# A minibinder against a bacterial DNA glycosylase

A tyrosine on a loop marks this site on the target, a putative bacterial 3-methyladenine DNA glycosylase. The binder has 67 residues, and side chains from its three helices gather around that ring. All structures here are computed models, and all outcomes are predictions drawn from them, not measurements.

Target sequence: MRLNHFFFRRDVLKVAPELLGKLLVRKYDDGTTVSFMITEVEAYRGEEDLACHASKGKTPRTSVMYEPGGILYIYLIYGMYWMMNIVTGPADHPQAVLIRNIEGYDGPGKLTRHLKIDKTFNKEDLTSSTRIWLEDTGLRPGYATSPRIGVDYAGDHWKNVPWRFIIKS

Starting binder: MNEGLSLKERLKIGFEEAFEQGEEEAGLEWVVREYNSNLNKEEIKKEYEKLKKFIKKEKKKYLKRKQ

The predicted pose of the binder on its target:
Amino acid sequence: MRLNHFFFRRDVLKVAPELLGKLLVRKYDDGTTVSFMITEVEAYRGEEDLACHASKGKTPRTSVMYEPGGILYIYLIYGMYWMMNIVTGPADHPQAVLIRNIEGYDGPGKLTRHLKIDKTFNKEDLTSSTRIWLEDTGLRPGYATSPRIGVDYAGDHWKNVPWRFIIKS
Amino acid sequence: MNEGLSLKERLKIGFEEAFEQGEEEAGLEWVVREYNSNLNKEEIKKEYEKLKKFIKKEKKKYLKRKQ
Repeated sequence: MRLNHFFFRRDVLKVAPELLGKLLVRKYDDGTTVSFMITEVEAYRGEEDLACHASKGKTPRTSVMYEPGGILYIYLIYGMYWMMNIVTGPADHPQAVLIRNIEGYDGPGKLTRHLKIDKTFNKEDLTSSTRIWLEDTGLRPGYATSPRIGVDYAGDHWKNVPWRFIIKS
Repeated sequence: MNEGLSLKERLKIGFEEAFEQGEEEAGLEWVVREYNSNLNKEEIKKEYEKLKKFIKKEKKKYLKRKQ
């Protein structure tokens, strides 16, 4: 069953662990459809979270995070890898979940390359898109928590919050 | 076009935009891990520390060009 706006418009710390076990579905122009289970995510929560892009305030780049949840926030790092984030929460409450791993593809840049995700997916609405969406399978897997990866710049407190969620087999 | 380039060469190409976005250091660990996914944790840490030094040099070069 396709996830709707009400799923995504909740707090990122509720949404993120619930994404584990959901299917990320990709439909290509030729009609080919593939799906992969989400296996690892990270939550970024608000302007107070020094690891979150919104800590720099609302800019043209970060404005997407301030929209009602259910849309993608896509950005390119070092011109090399696209990072795919799902905006969550109500309007004006910037927060998002980074998709880090899907079944068979460990790495946020690896998975976006495999799924052919690019800048045209920025702001794509997961509840109405014809090319990418999420489906609930009924699975409620266990998970572990850990600190987020690559956020040492955020200082001791924010680098250590356990907002990386990893599926248990 | 970029297929024969080393990680350092690719980081150099992408540095200016990364720096202008305030991400020249924040994104580096992610890039190192993705590019070197065949390396173990210790090897990735060594590569990351080496490339941090490289990025500091690129920053100095960039700031010099902006004078």

Each variant is made from the current lead, the best design so far, and compared with it. The starting binder is the first lead.

## E34D

Q: With E34D, would the binder hold the target more firmly?

A: No, it is predicted to hold far less firmly. On binder helix 2, E34 lies against target Y81, G107 and G109 and hydrogen-bonds to the backbone of G109 and K110. The variant has no reliable modelled position. Aspartate keeps the charge but is one carbon shorter, so reach probably matters.

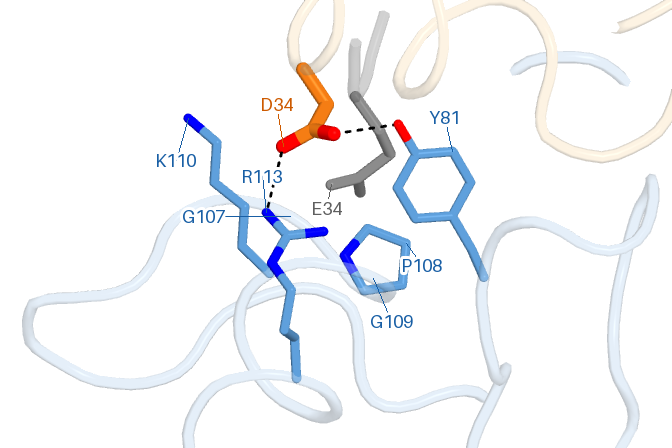
E34D, with the old side chain gray, the new one orange, and target residues including Y81, G109 and K110 blue. Here and below, any dashes link polar atoms that lie close in one sampled model; the text counts only contacts that most of the models share.

## L28M

Q: In what direction, if any, does L28M move binding?

A: Sharply downward, by prediction. L28, on binder helix 2, rests against target Y78. The methionine variant cannot be placed with confidence, but a flexible, unbranched chain may support the ring less well than leucine.

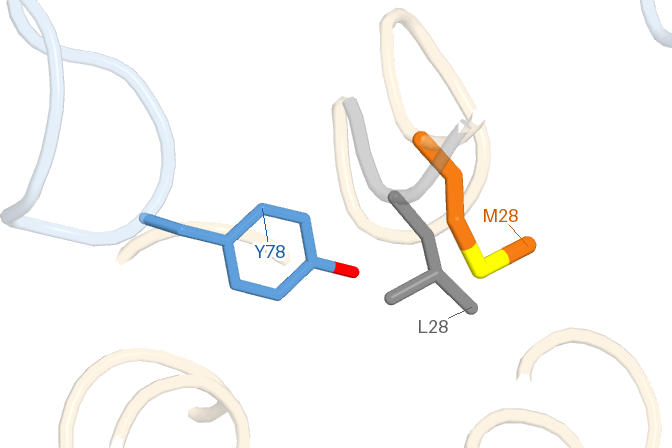
L28M beside target Y78.

## L11M

Q: Does L11M raise binding?

A: It doesn't; predicted binding falls steeply. L11 meets target Y78 from binder helix 1, and with methionine the binder's placement becomes uncertain. Both residues are hydrophobic, which suggests that shape matters too.

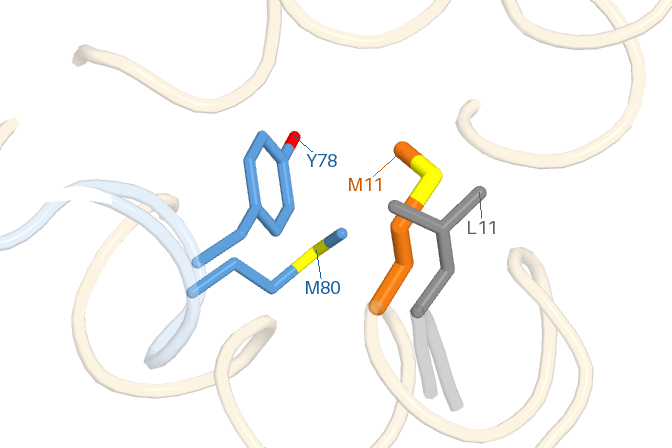
L11M with target Y78 and M80.

## V31R

Q: What is the call on V31R: keep, cut or indifferent?

A: Cut; modelled binding is far worse. V31, on binder helix 2, nestles among target I77, Y78, M80 and Y81. No dependable complex emerges with arginine, which is probably too long and too polar for this hydrophobic patch.

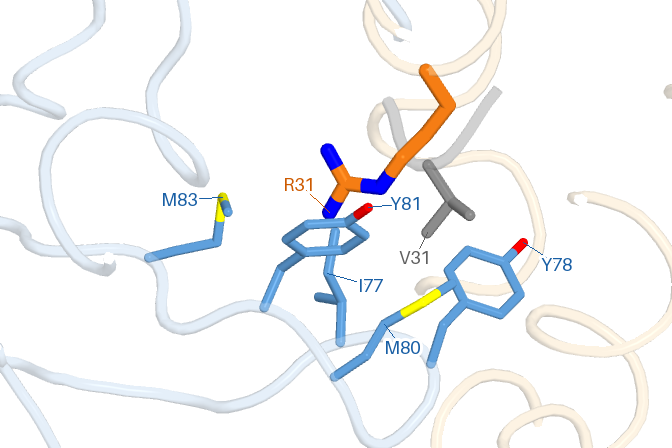
V31R among target I77, Y78, M80 and Y81.

## L11V

Q: Is binding diminished in the L11V variant?

A: Yes, predicted binding is diminished, though less than with methionine. Binder L11 touches target Y78, while valine's contacts are unresolved. Valine is branched but shorter, so it may fall short of the ring.

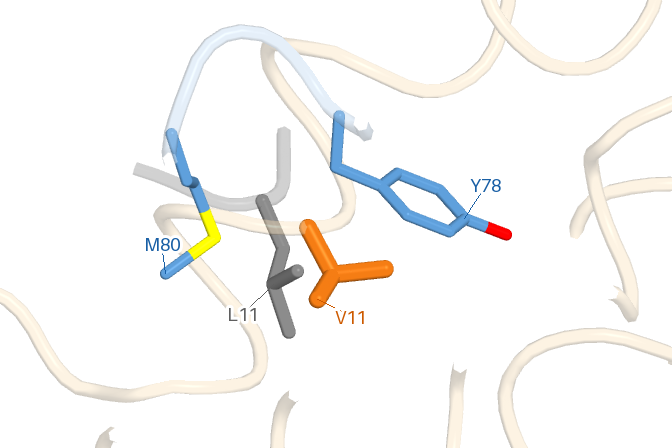
L11V with target Y78 and M80.

## I55L

Q: What is the effect of I55L on binding?

A: Neutral: computed binding is about the same, and the current lead keeps I55. Either side chain reaches target Y78 from binder helix 3, so this position seems to tolerate different branching at the same size.

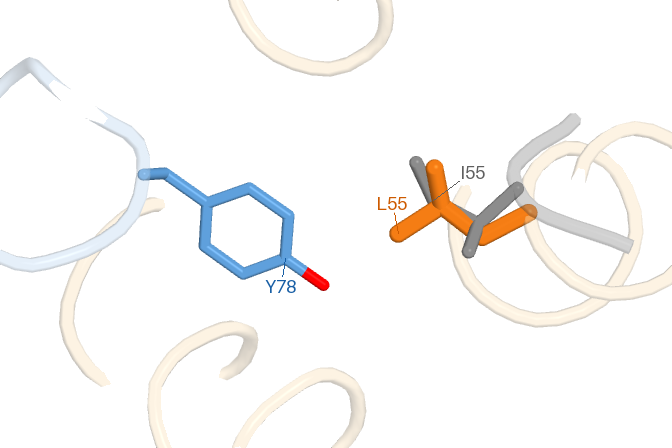
I55L beside target Y78.

## E29N

Q: Would E29N give the binder a firmer hold?

A: No, the expected hold is about as firm as before, so E29 stays. On binder helix 2, the glutamate only grazes target I149 and G150. Asparagine settles against G150, but brings no evident benefit.

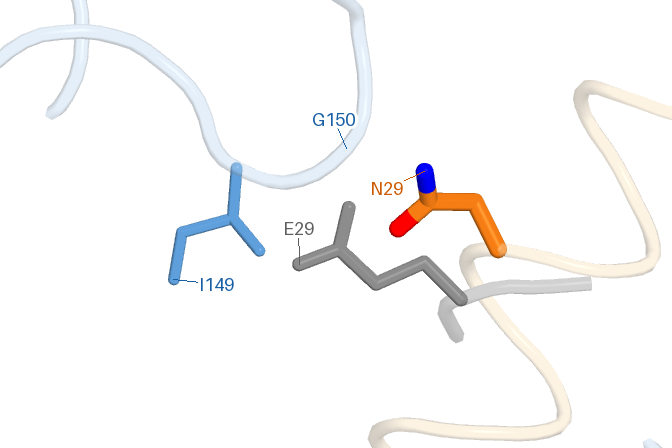
E29N near target I149 and G150.

## F15S

Q: Which way, if any, does F15S move binding?

A: Upward, in the prediction, and this variant becomes the current lead. Despite its bulk, F15 on binder helix 1 makes only glancing contact with target Y78, whereas serine sits against the ring. A small side chain may let the tyrosine seat more closely. In this lead, binder W30 also trades its packing against target R100, P108 and I149 for I77, M83 and L98.

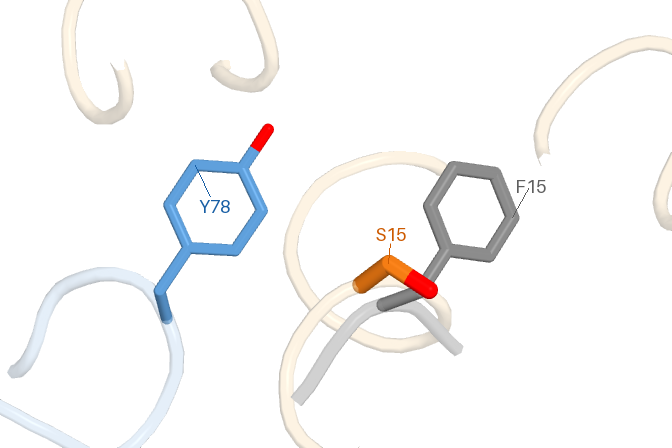
F15S beside target Y78.

## R10L

Q: Does R10L strengthen binding?

A: It doesn't; it greatly lowers predicted binding. R10, on binder helix 1, lies along target M80, and leucine touches M80 as well. The contacts do not explain the loss.

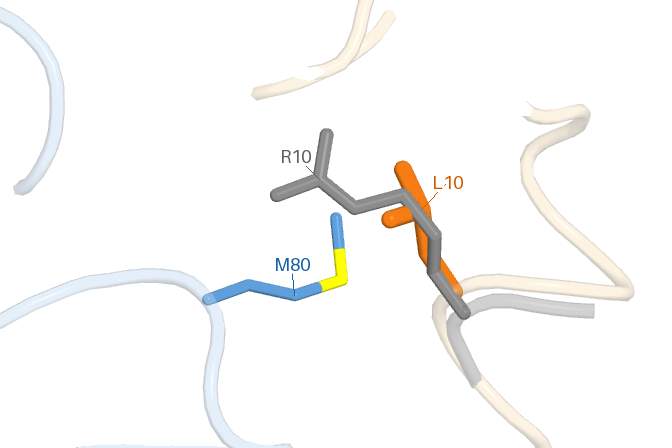
R10L beside target M80.

## R10F

Q: Is R10F a change to keep, to cut or to shrug at?

A: Cut; computed binding is much worse. Binder R10 contacts target M80, but the phenylalanine variant has no trustworthy placement. Taken with R10L, this suggests that hydrophobicity alone cannot replace arginine's length or charge.

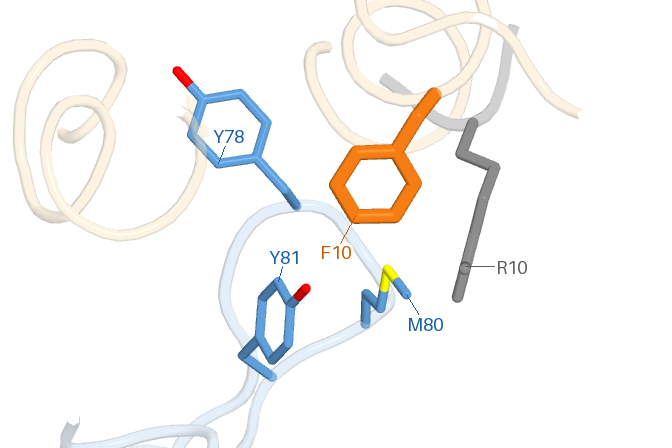
R10F with target Y78, M80 and Y81.

## S15T

Q: Does the S15T variant show diminished binding?

A: Yes, greatly diminished in the model. Serine and threonine both touch target Y78, but binder W30 leaves target I77, M83 and L98 and returns to R100 and P108. Threonine's extra methyl may crowd the ring and shift the interface, consistent with serine also outranking phenylalanine.

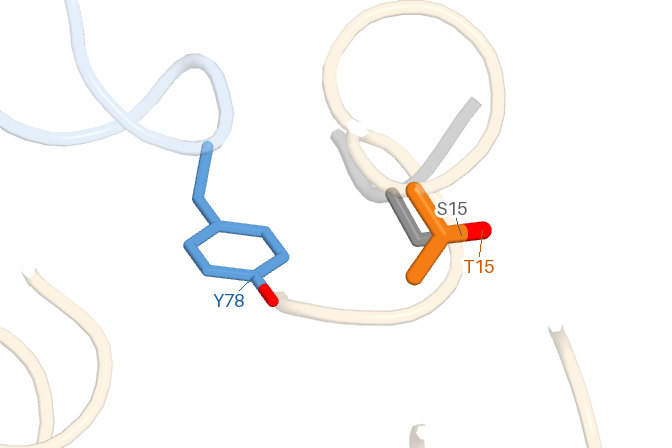
S15T beside target Y78.

## L28Y

Q: How does L28Y affect binding?

A: Unfavourably: predicted binding suffers badly. Binder L28 supports target Y78, and with tyrosine in its place the arrangement of the complex is uncertain. Since methionine also fares poorly, the position seems to need leucine's compact, branched shape.

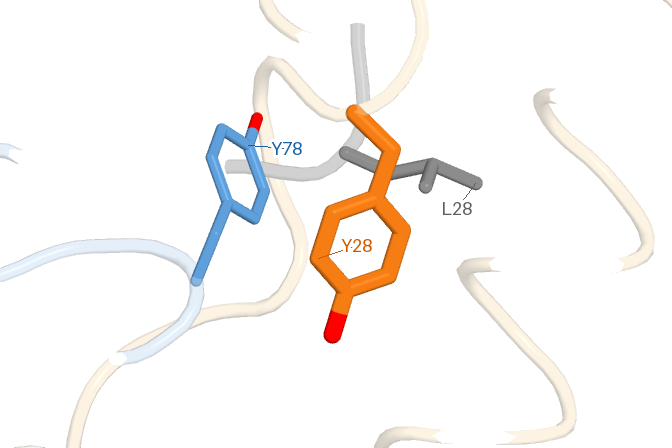
L28Y beside target Y78.

## E34R

Q: Would the binder grip more firmly with E34R?

A: No, the predicted grip is far weaker. In the current lead, E34 fits against target Y81 and G107 through G109 and hydrogen-bonds to the backbone of G109 and K110. The variant yields no reliable complex. Those backbone groups lie at the start of a helix, which generally suits a negative acceptor, so a positive donor is probably a mismatch.

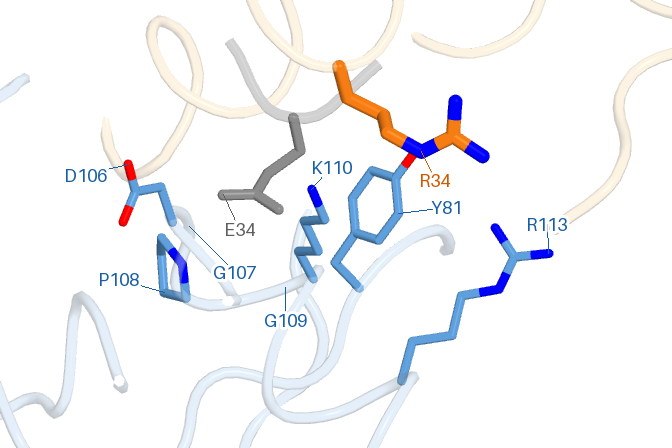
E34R with target Y81, G109, K110 and R113.

## E24R

Q: In which direction, if either, does E24R shift binding?

A: Far downward, as modelled. E24, in the loop between binder helices 1 and 2, hydrogen-bonds through its backbone to target Y78. Arginine instead bonds to the backbone of target L50 and C52 and leans on Y153, while binder E34 loses touch with target P108. The new contacts apparently do not repay those lost.

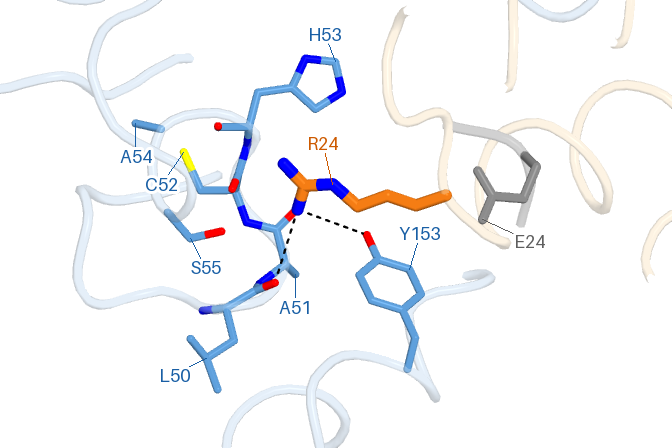
E24R with target L50, C52 and Y153, the old binder overlaid on the new pose.

## E23Q

Q: Does E23Q increase binding?

A: It doesn't; predicted binding is roughly flat, and E23 stays. This binder loop residue hydrogen-bonds to target H53 and forms a salt bridge with R61. Glutamine touches H53 and hydrogen-bonds to R61, so a neutral polar partner seems sufficient.

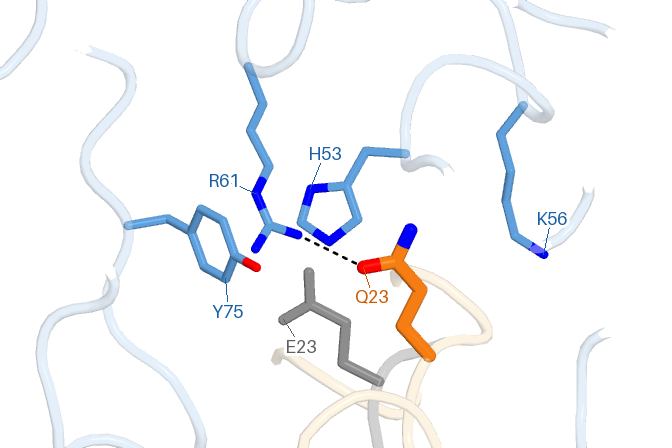
E23Q with target H53 and R61.

## E34D in the F15S background

Q: With serine at binder position 15, what is the call on E34D?

A: Cut; expected binding is again far worse. Aspartate hydrogen-bonds to target Y81, lies against Y81 and K110 and forms a salt bridge with R113, but lacks glutamate's bonds to the G109 and K110 backbone.

Elsewhere, binder W30 gains contact with target P108, and binder K52 pairs with target D152. However, binder E29 parts from target G150, binder V31 parts from target I77, and W30 loses its bond to the target I149 backbone. New salt bridges appear to be a poor substitute for glutamate's anchoring.

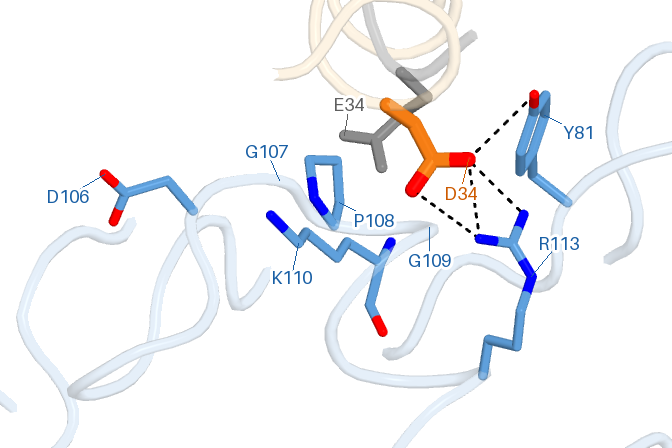
E34D with target Y81, G109, K110 and R113.

## Y35I

Q: Is binding reduced in the Y35I variant?

A: Yes, the predicted reduction is large. Y35, at the end of binder helix 2, presses against target M80. The variant's contacts cannot be read with confidence, but isoleucine may lack the broad aromatic face that suits methionine.

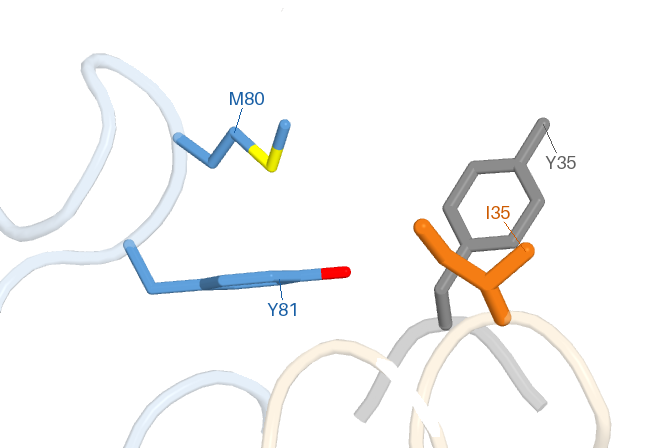
Y35I with target M80 and Y81.

## I55V

Q: What does I55V do to binding?

A: The effect is unfavourable: computed binding declines. Binder I55 sits against target Y78, which valine hardly reaches. As leucine is tolerated here, length seems to matter more than branching.

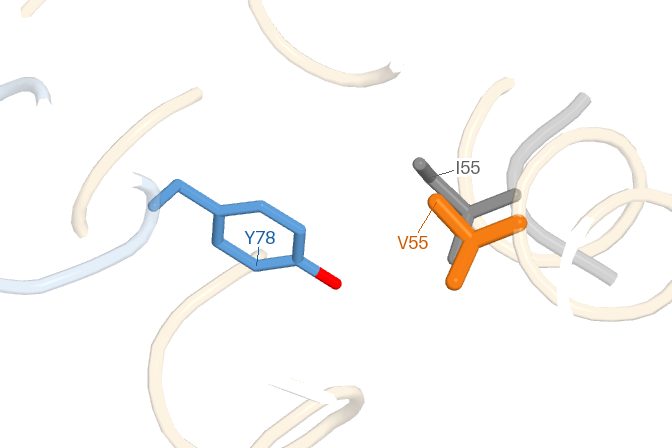
I55V beside target Y78.

## W30N

Q: Given W30N, would the binder hold on more firmly?

A: Yes, it is predicted to hold more firmly, and the variant becomes the current lead. On binder helix 2, W30 lies against target I77, M83 and L98 and bonds to the I149 backbone. Asparagine gives these up for a hydrogen bond to target R100. A small polar group may suit the space beside that arginine better than a bulky ring.

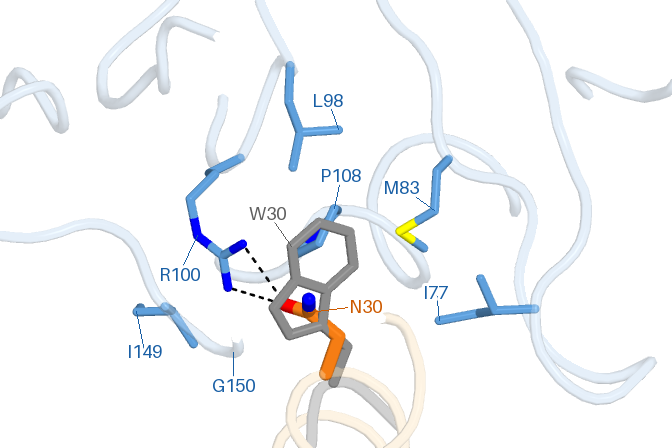
W30N with target I77, M83, L98, R100 and I149.

## The final design

The best design overall is F15S+W30N, whose predicted binding is far better than the starting binder's. Its interface is modelled with confidence.

Final binder: MNEGLSLKERLKIGSEEAFEQGEEEAGLENVVREYNSNLNKEEIKKEYEKLKKFIKKEKKKYLKRKQ

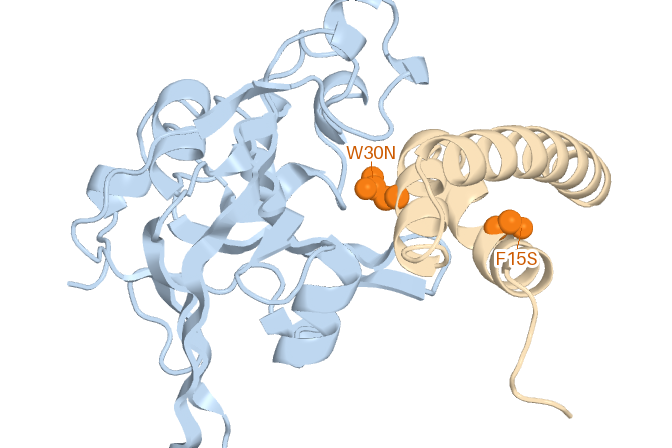
The final complex, with the target pale blue, the binder pale orange and the F15S+W30N side chains as orange spheres.

## What this target wants from a binder

The predictions favor a close-fitting cradle for target Y78: leucines at binder positions 11 and 28, isoleucine or leucine at 55, a small serine at 15, and a backbone hydrogen bond from E24. Around target M80, they favor binder R10, a compact hydrophobic V31 and an aromatic Y35.

Among the polar contacts, they favor glutamate at binder position 34, long enough to reach the backbone of target G109 and K110, and asparagine over tryptophan at 30, facing target R100. Binder positions 23 and 29 accept neutral amides with little predicted effect.

The models argue against reshaping the leucines, enlarging binder position 15, shortening 34 or 55, putting arginine at 24, 31 or 34, and swapping R10 or Y35 for the hydrophobic residues tried. At this site, new contacts seem to count for less than keeping the tyrosine cradle and the glutamate anchor in place.